Target: DUF167 domain-containing protein from Candidatus Saccharibacteria bacterium: MNVTKVTLTVKPNSKTDLVQKVGDELVVRVKARAVDGKANETVIKLVADYLGLPKTHLQIKRGATGKHKVIEIDT

Starting nanobody, with residues numbered sequentially along each chain: DVQLQESGGGLVQAGGSLRLSCAASGSVFDFDVMGWWRQAPGKEREFVARIDSGGNTILADSVKGRFTISIDSAENTLALQMNRLKPEDTAVYYCFANSQRSYWGQGTQVTVSS

Predicted structure:
């Protein structure tokens, strides 16, 4: 199994849902006020759309409750 | 504004091969991510394959071993080589590219007959 990781920073309480690449990381803006489980669903969707992959290939590996997250990509 | 144009679709017998191509208008293929999705009648759009700027590829389980995604540097195009085609591969195939925004092609029909 080929596994790739993406590091990202979530900015909650934003006016829009948006993904931007900044260096080797992603900055993910979400309208949600928290960075918990509901926001994680939105984060996964946005990152999947950006990466051109279905959501089922992505899993939050680290930082499930924090702004700084690592997503593992199932290849 | 970038426009993606697919080509290479058509009718082919089961077991056959097709090569799809996708060209970007007026630019070098300098995207973070490029790929192919497909949609069969009455079904949701389905992931097929993607490649990133570093050359790392991901293919859907249903096409692994049969399809290959690549960048053709000489032609400046994204390619999808489809071998051992099955009737289940029948769909409209859409080219996708992403950098600061997402771009989609208009789609090309692939029909695999038994």
């Amino acid at each position: 199994m080929n596994v790739t990781k993406v590091t990202l920073t979530v900015k909650p309480n934003s006016k829009t849902d948006l993904v931007q690449k900044v260096g080797d990381e992603l900055v993910v803006r979400v309208k949600a006020r928290a960075v918990d489980g509901k926001a994680n669903e939105t984060v996964i969707k946005l990152v999947a759309d950006y990466l051109g992959l279905p959501k089922t290939h992505l899993q939050i590996k680290r930082g499930a409750t924090g702004k700084h997250k690592v997503i593992e990509i199932d290849t | 504004d970038v426009q993606l144009q697919e080509s290479g679709g058509g009718l082919v017998q089961a077991g056959g091969s097709l090569r799809l191509s996708c060209a970007a208008s007026g630019s070098v293929f300098d995207f973070d991510v490029m790929g192919w999705w497909r949609q069969a009648p009455g079904k949701e759009r389905e992931f097929v394959a993607r490649i990133d700027s570093g050359g790392n590829t991901i293919l859907a389980d249903s096409v692994k071993g049969r399809f290959t995604i690549s960048i053709d540097s000489a032609e400046n195009t994204l390619a999808l080589q489809m071998n051992r085609l099955k009737p289940e591969d029948t769909a409209v195939y859409y080219c996708f590219a992403n950098s600061q925004r997402s771009y989609w092609g208009q789609g090309t029909q692939v029909t695999v007959s038994s």

All structures and binding outcomes here are computed from models of the complex, not measured.

## Variant 1

Problem: Binder D32 in CDR1 forms a salt bridge with target K21 and a hydrogen bond to target Y50. Binder R50 in CDR2 hydrogen-bonds to the target's L51 backbone and rests against L53, while F96 in CDR3 touches target G52. Is D32->F + R50->M + F96->Q predicted to bind better, worse or the same as the starting design?

Solution: Worse. No reliable binding arrangement emerges. Lost polar bonds may contribute, but no single mutation can be blamed.

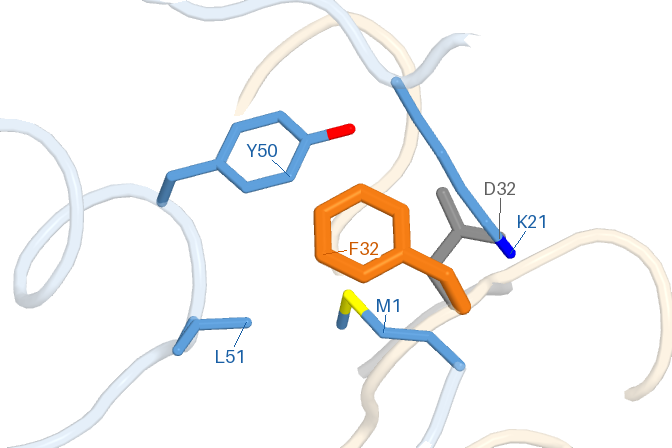
D32->F near target K21, Y50 and L51, with the old side chain gray, the new one orange and target residues blue. Each close-up shows one of several predicted models, with close polar atoms joined by dashes; the discussion ignores those that don't recur across predictions.

## Variant 2

Problem: Binder N98 in CDR3 lies against target Y50 and hydrogen-bonds to its backbone. Is N98->I expected to increase affinity?

Solution: No, a large decrease is expected, and the model cannot place the binder with confidence. Branched, nonpolar isoleucine probably fits poorly where a small amide meets the target's backbone.

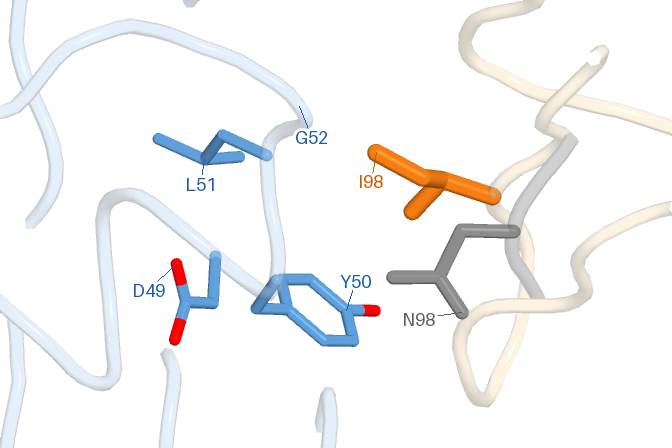
N98->I near target D49, Y50, L51 and G52.

## Variant 3

Problem: Binder D32 bonds with target K21 and Y50, while Q100 and S102 in CDR3 make no lasting contact. Does D32->N + Q100->P + S102->N leave predicted binding better or worse?

Solution: Better, and this becomes the running best. N32 rests against target Y50, P100 meets L18, and N102 lies against D49 and hydrogen-bonds to it. Binder V33 and R50 also reach target G52, and N98 reaches D49.

The salt bridge, N98's backbone bond and F96's contact all disappear, so none seems essential. The new bond to D49 may help compensate, though the three mutations share the credit.

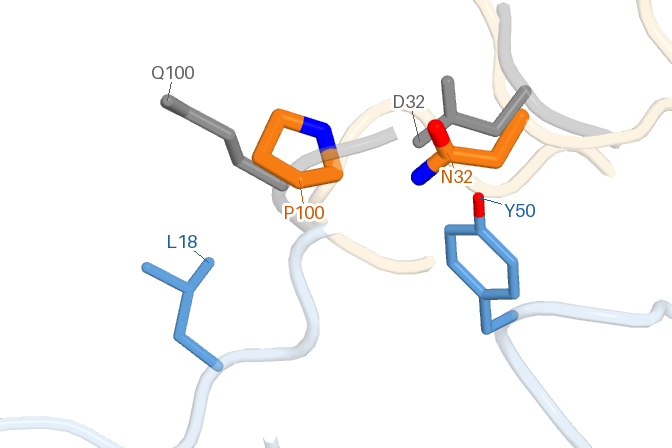
D32->N + Q100->P near target L18 and Y50, with the old binder overlaid on the new pose.

## Variant 4

Problem: Binder R50 bonds to the target's L51 backbone and touches G52 and L53. Binder N98 contacts target D49 and Y50, and N102 bonds to D49. Does R50->Y + N98->D + N102->F compromise predicted recognition?

Solution: Yes, severely, leaving no dependable pose. Aspartate could repel target D49, and phenylalanine cannot hydrogen-bond to it, but these effects cannot be separated from the loss of arginine.

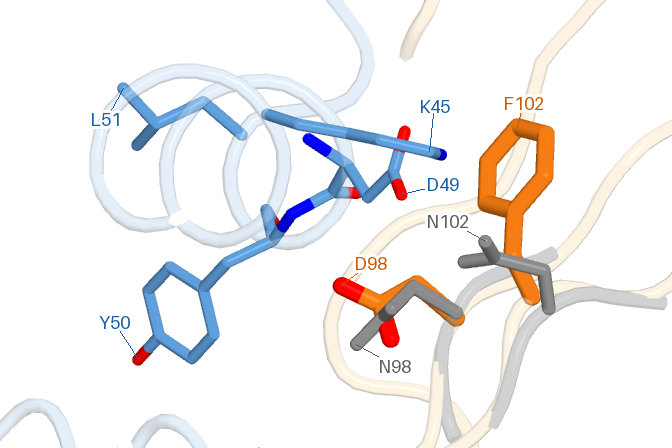
N102->F + N98->D near target K45, D49, Y50 and L51, overlaid on the earlier design's pose.

## Variant 5

Problem: Binder N32 rests against target Y50. Is N32->W predicted to bind better, worse or the same as the running best?

Solution: Much worse. Tryptophan still touches Y50, so the contacts do not explain the drop. Its large ring system may be hard to accommodate here.

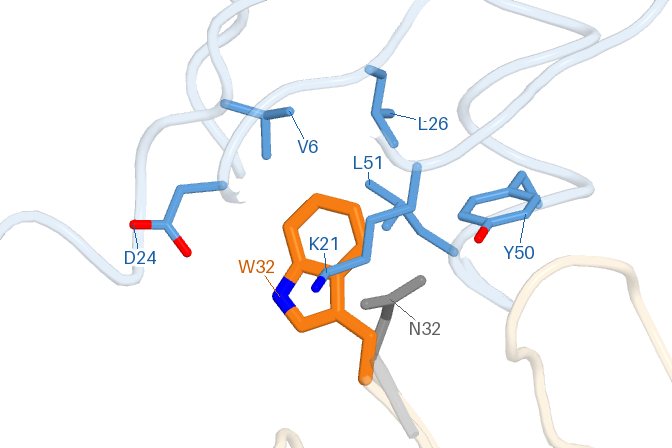
N32->W near target K21, Y50 and L51, with the old binder overlaid on the new pose.

## Variant 6

Problem: Binder N102 sits against target D49 and hydrogen-bonds to it. Is N102->L expected to increase affinity?

Solution: No, a large decrease is expected. Leucine touches target D49 and Y50 without the hydrogen bond, and the binder shifts. Binder F47 and F96 now meet target G52, and N98 regains its backbone bond, but N32 leaves Y50 and V33 leaves L51 and G52. Leucine is close to asparagine in size, which suggests that the polar bond helps hold the binder in position.

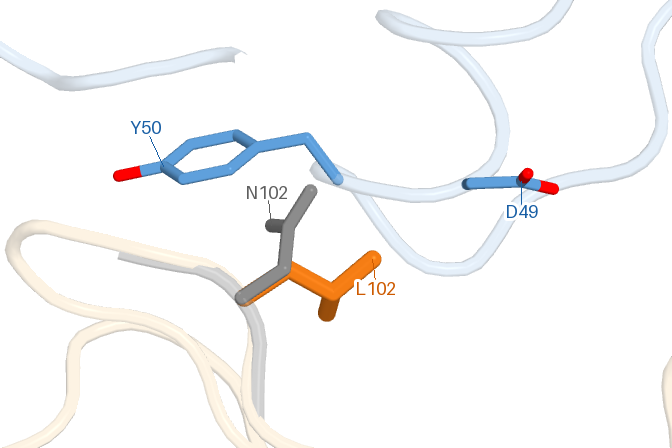
N102->L near target D49 and Y50, with the old binder overlaid on the new pose.

## Variant 7

Problem: Binder R50 lies along target G52 and L53 and bonds to the L51 backbone. Does R50->I leave predicted binding better or worse?

Solution: Far worse, with no trustworthy placement. Isoleucine offers a greasy surface, but it lacks arginine's reach and cannot donate a side-chain hydrogen bond, which probably matters here.

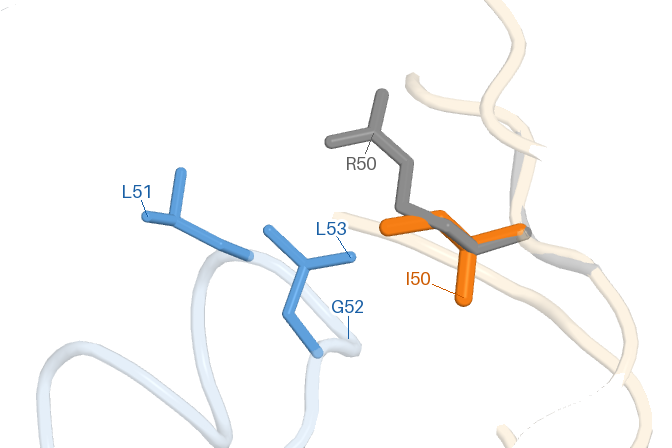
R50->I near target L51, G52 and L53, overlaid on the earlier design's pose.

## Variant 8

Problem: Binder N98 nestles against target D49 and Y50. Does N98->T compromise predicted recognition?

Solution: Yes, severely. Threonine only grazes those residues. Binder F96 regains target G52, but V33 and R50 lose it, and N102 sits less snugly against D49. Polarity alone seems insufficient: like isoleucine, threonine branches next to the backbone and may be the wrong shape.

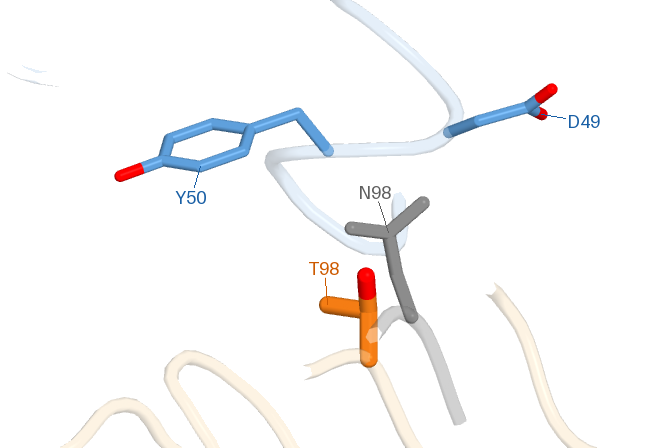
N98->T near target D49 and Y50.

## Variant 9

Problem: Binder P100 leans on target L18. Is P100->R predicted to bind better, worse or the same as the running best?

Solution: Better, so R100 is carried forward. Arginine merely brushes L18, and the contacts do not account for the gain. Removing proline's backbone constraint may let CDR3 settle more comfortably.

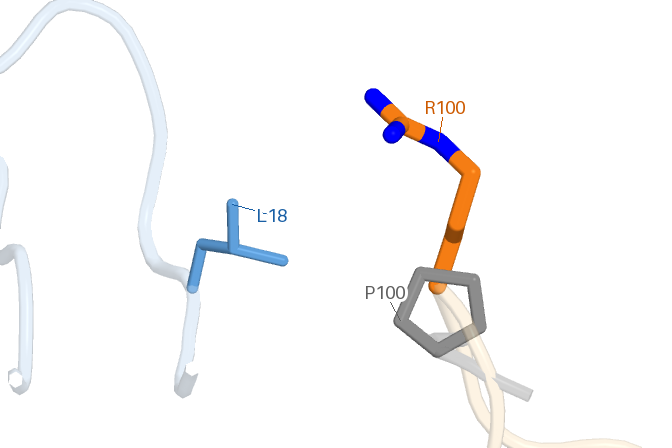
P100->R near target L18.

## Variant 10

Problem: Binder R100 makes only glancing contact with target L18. Is R100->F expected to increase affinity?

Solution: No, little change is expected, and R100 stays. Phenylalanine finds no consistent partner on the target, suggesting that arginine's charge is not what helped.

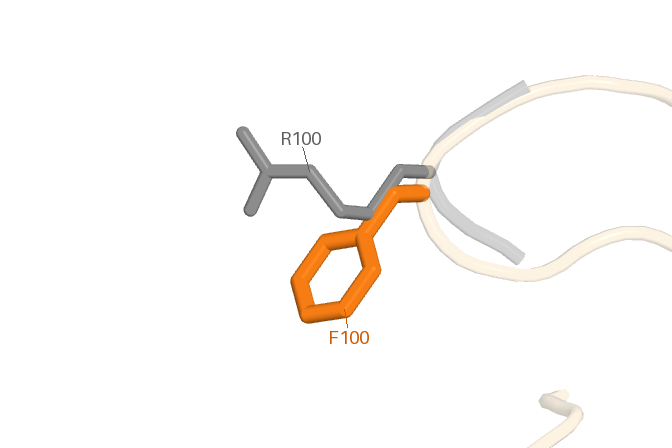
R100->F, with no target residue close enough to be drawn.

## Variant 11

Problem: Binder R50 bonds to the target's L51 backbone and lines G52 and L53. Does R50->E leave predicted binding better or worse?

Solution: Far worse, and no convincing complex forms in the model. Arginine presumably donates its hydrogen bond to a backbone carbonyl oxygen, a role that negatively charged glutamate cannot fill.

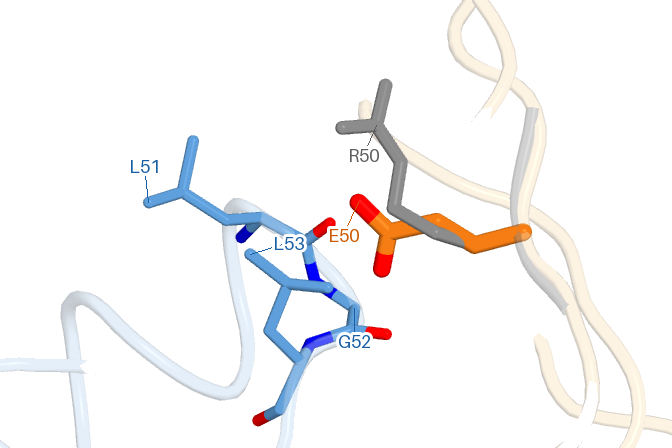
R50->E near target L51, G52 and L53, overlaid on the earlier design's pose.

## Variant 12

Problem: Binder G54 in CDR2 has no stable contact with the target. Does G54->D compromise predicted recognition?

Solution: No, predicted recognition improves, making this the running best. D54 hydrogen-bonds to the backbone of target M1, while binder V33 gains target Y50 and I58 gains target V3. The carboxylate probably adds an anchor at the target's amino terminus, extending the interface.

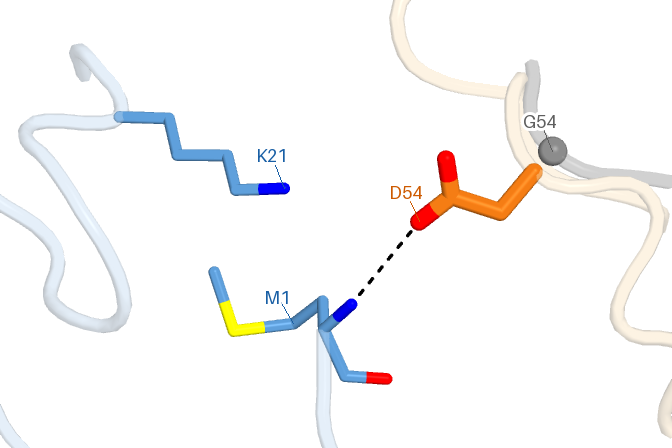
G54->D near target M1 and K21.

## Variant 13

Problem: Binder R100 still only skims target L18. Is R100->H predicted to bind better, worse or the same as the running best?

Solution: About the same, so R100 remains. Histidine, like phenylalanine, makes no persistent contact, consistent with a tolerant position at the interface's edge.

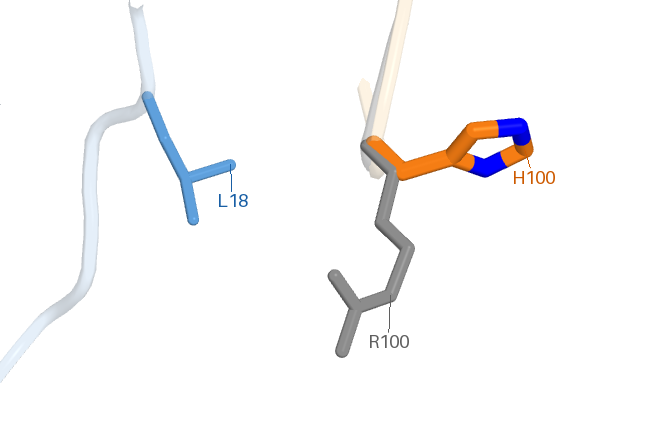
R100->H near target L18.

## Variant 14

Problem: Binder V33 in CDR1 touches target Y50, L51 and G52. Binder R50 bonds to the L51 backbone and contacts G52 and L53, while N98 meets target D49 and Y50. Is V33->I + R50->L + N98->M expected to increase affinity?

Solution: No, a large decrease is expected, and the pose is uncertain. Earlier single replacements of R50 and N98 were costly, so either could explain this, leaving isoleucine's effect unknown.

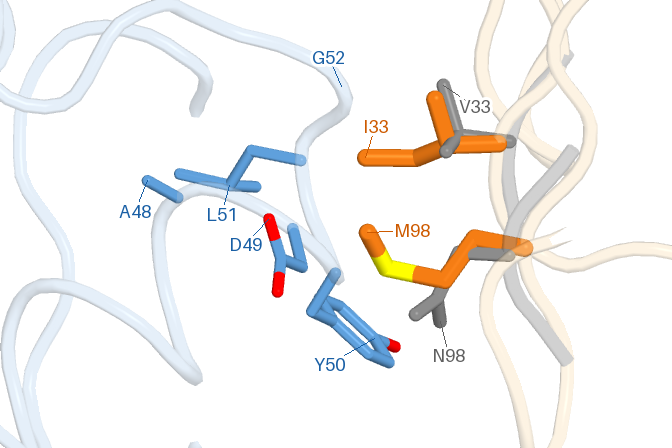
V33->I + N98->M near target D49, Y50, L51 and G52, overlaid on the earlier design's pose.

## Variant 15

Problem: Binder N32 contacts target Y50 in a running best that now includes R100 and D54. Does N32->W leave predicted binding better or worse here?

Solution: Far worse, this time without a credible pose. The intervening gains do not rescue tryptophan, supporting the idea that it is too bulky for this spot.

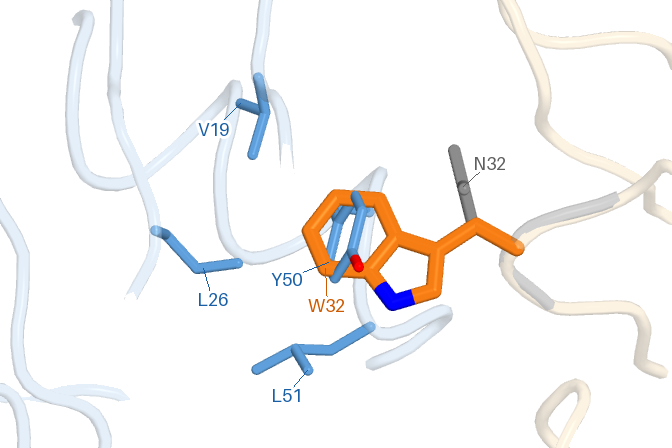
N32->W near target V19, L26, Y50 and L51, overlaid on the earlier design's pose.

## Variant 16

Problem: Binder V33 sits against target Y50, L51 and G52. Does V33->Y compromise predicted recognition?

Solution: Yes, severely, and the model settles on no clear arrangement. Valine lies close to the end of a target helix, where a tyrosine ring would probably push the surfaces apart.

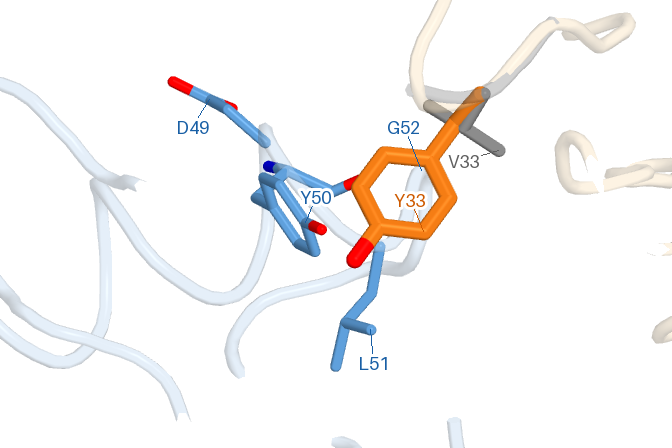
V33->Y near target D49, Y50, L51 and G52, overlaid on the earlier design's pose.

## What the predictions favor

The best design is variant 12, carrying D32->N + G54->D + Q100->R + S102->N relative to the start. It has a confidently modelled interface and is predicted to bind far better than the starting nanobody.

Final sequence: DVQLQESGGGLVQAGGSLRLSCAASGSVFDFNVMGWWRQAPGKEREFVARIDSDGNTILADSVKGRFTISIDSAENTLALQMNRLKPEDTAVYYCFANSRRNYWGQGTQVTVSS

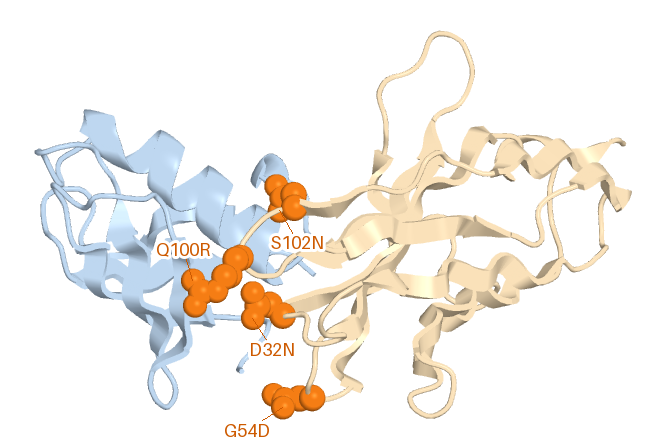
The final complex, with the target pale blue, the binder pale orange and side chains that differ from the start as orange spheres.

The predictions favor a binder that grips the target's helix end, D49 to L51, and the following loop, G52 to P54. Against the helix, they favor compact binder side chains: asparagine at 32, valine at 33, asparagine at 98, and asparagine at 102 to hydrogen-bond with target D49. Binder R50 supplies a long donor for the target's L51 backbone, and D54 adds an acceptor for the M1 backbone.

Binder framework residues W37 and F47 cover target L53 and P54, and I58 in CDR2 meets target V3, L53 and T75, although these hydrophobic positions were never varied. Binder position 100 accepts arginine, phenylalanine or histidine about equally, with proline less favored than arginine.

The changes to avoid are bulky aromatics at binder 32 or 33, isoleucine or threonine at 98, a nonpolar replacement at 102, and the loss of arginine at 50.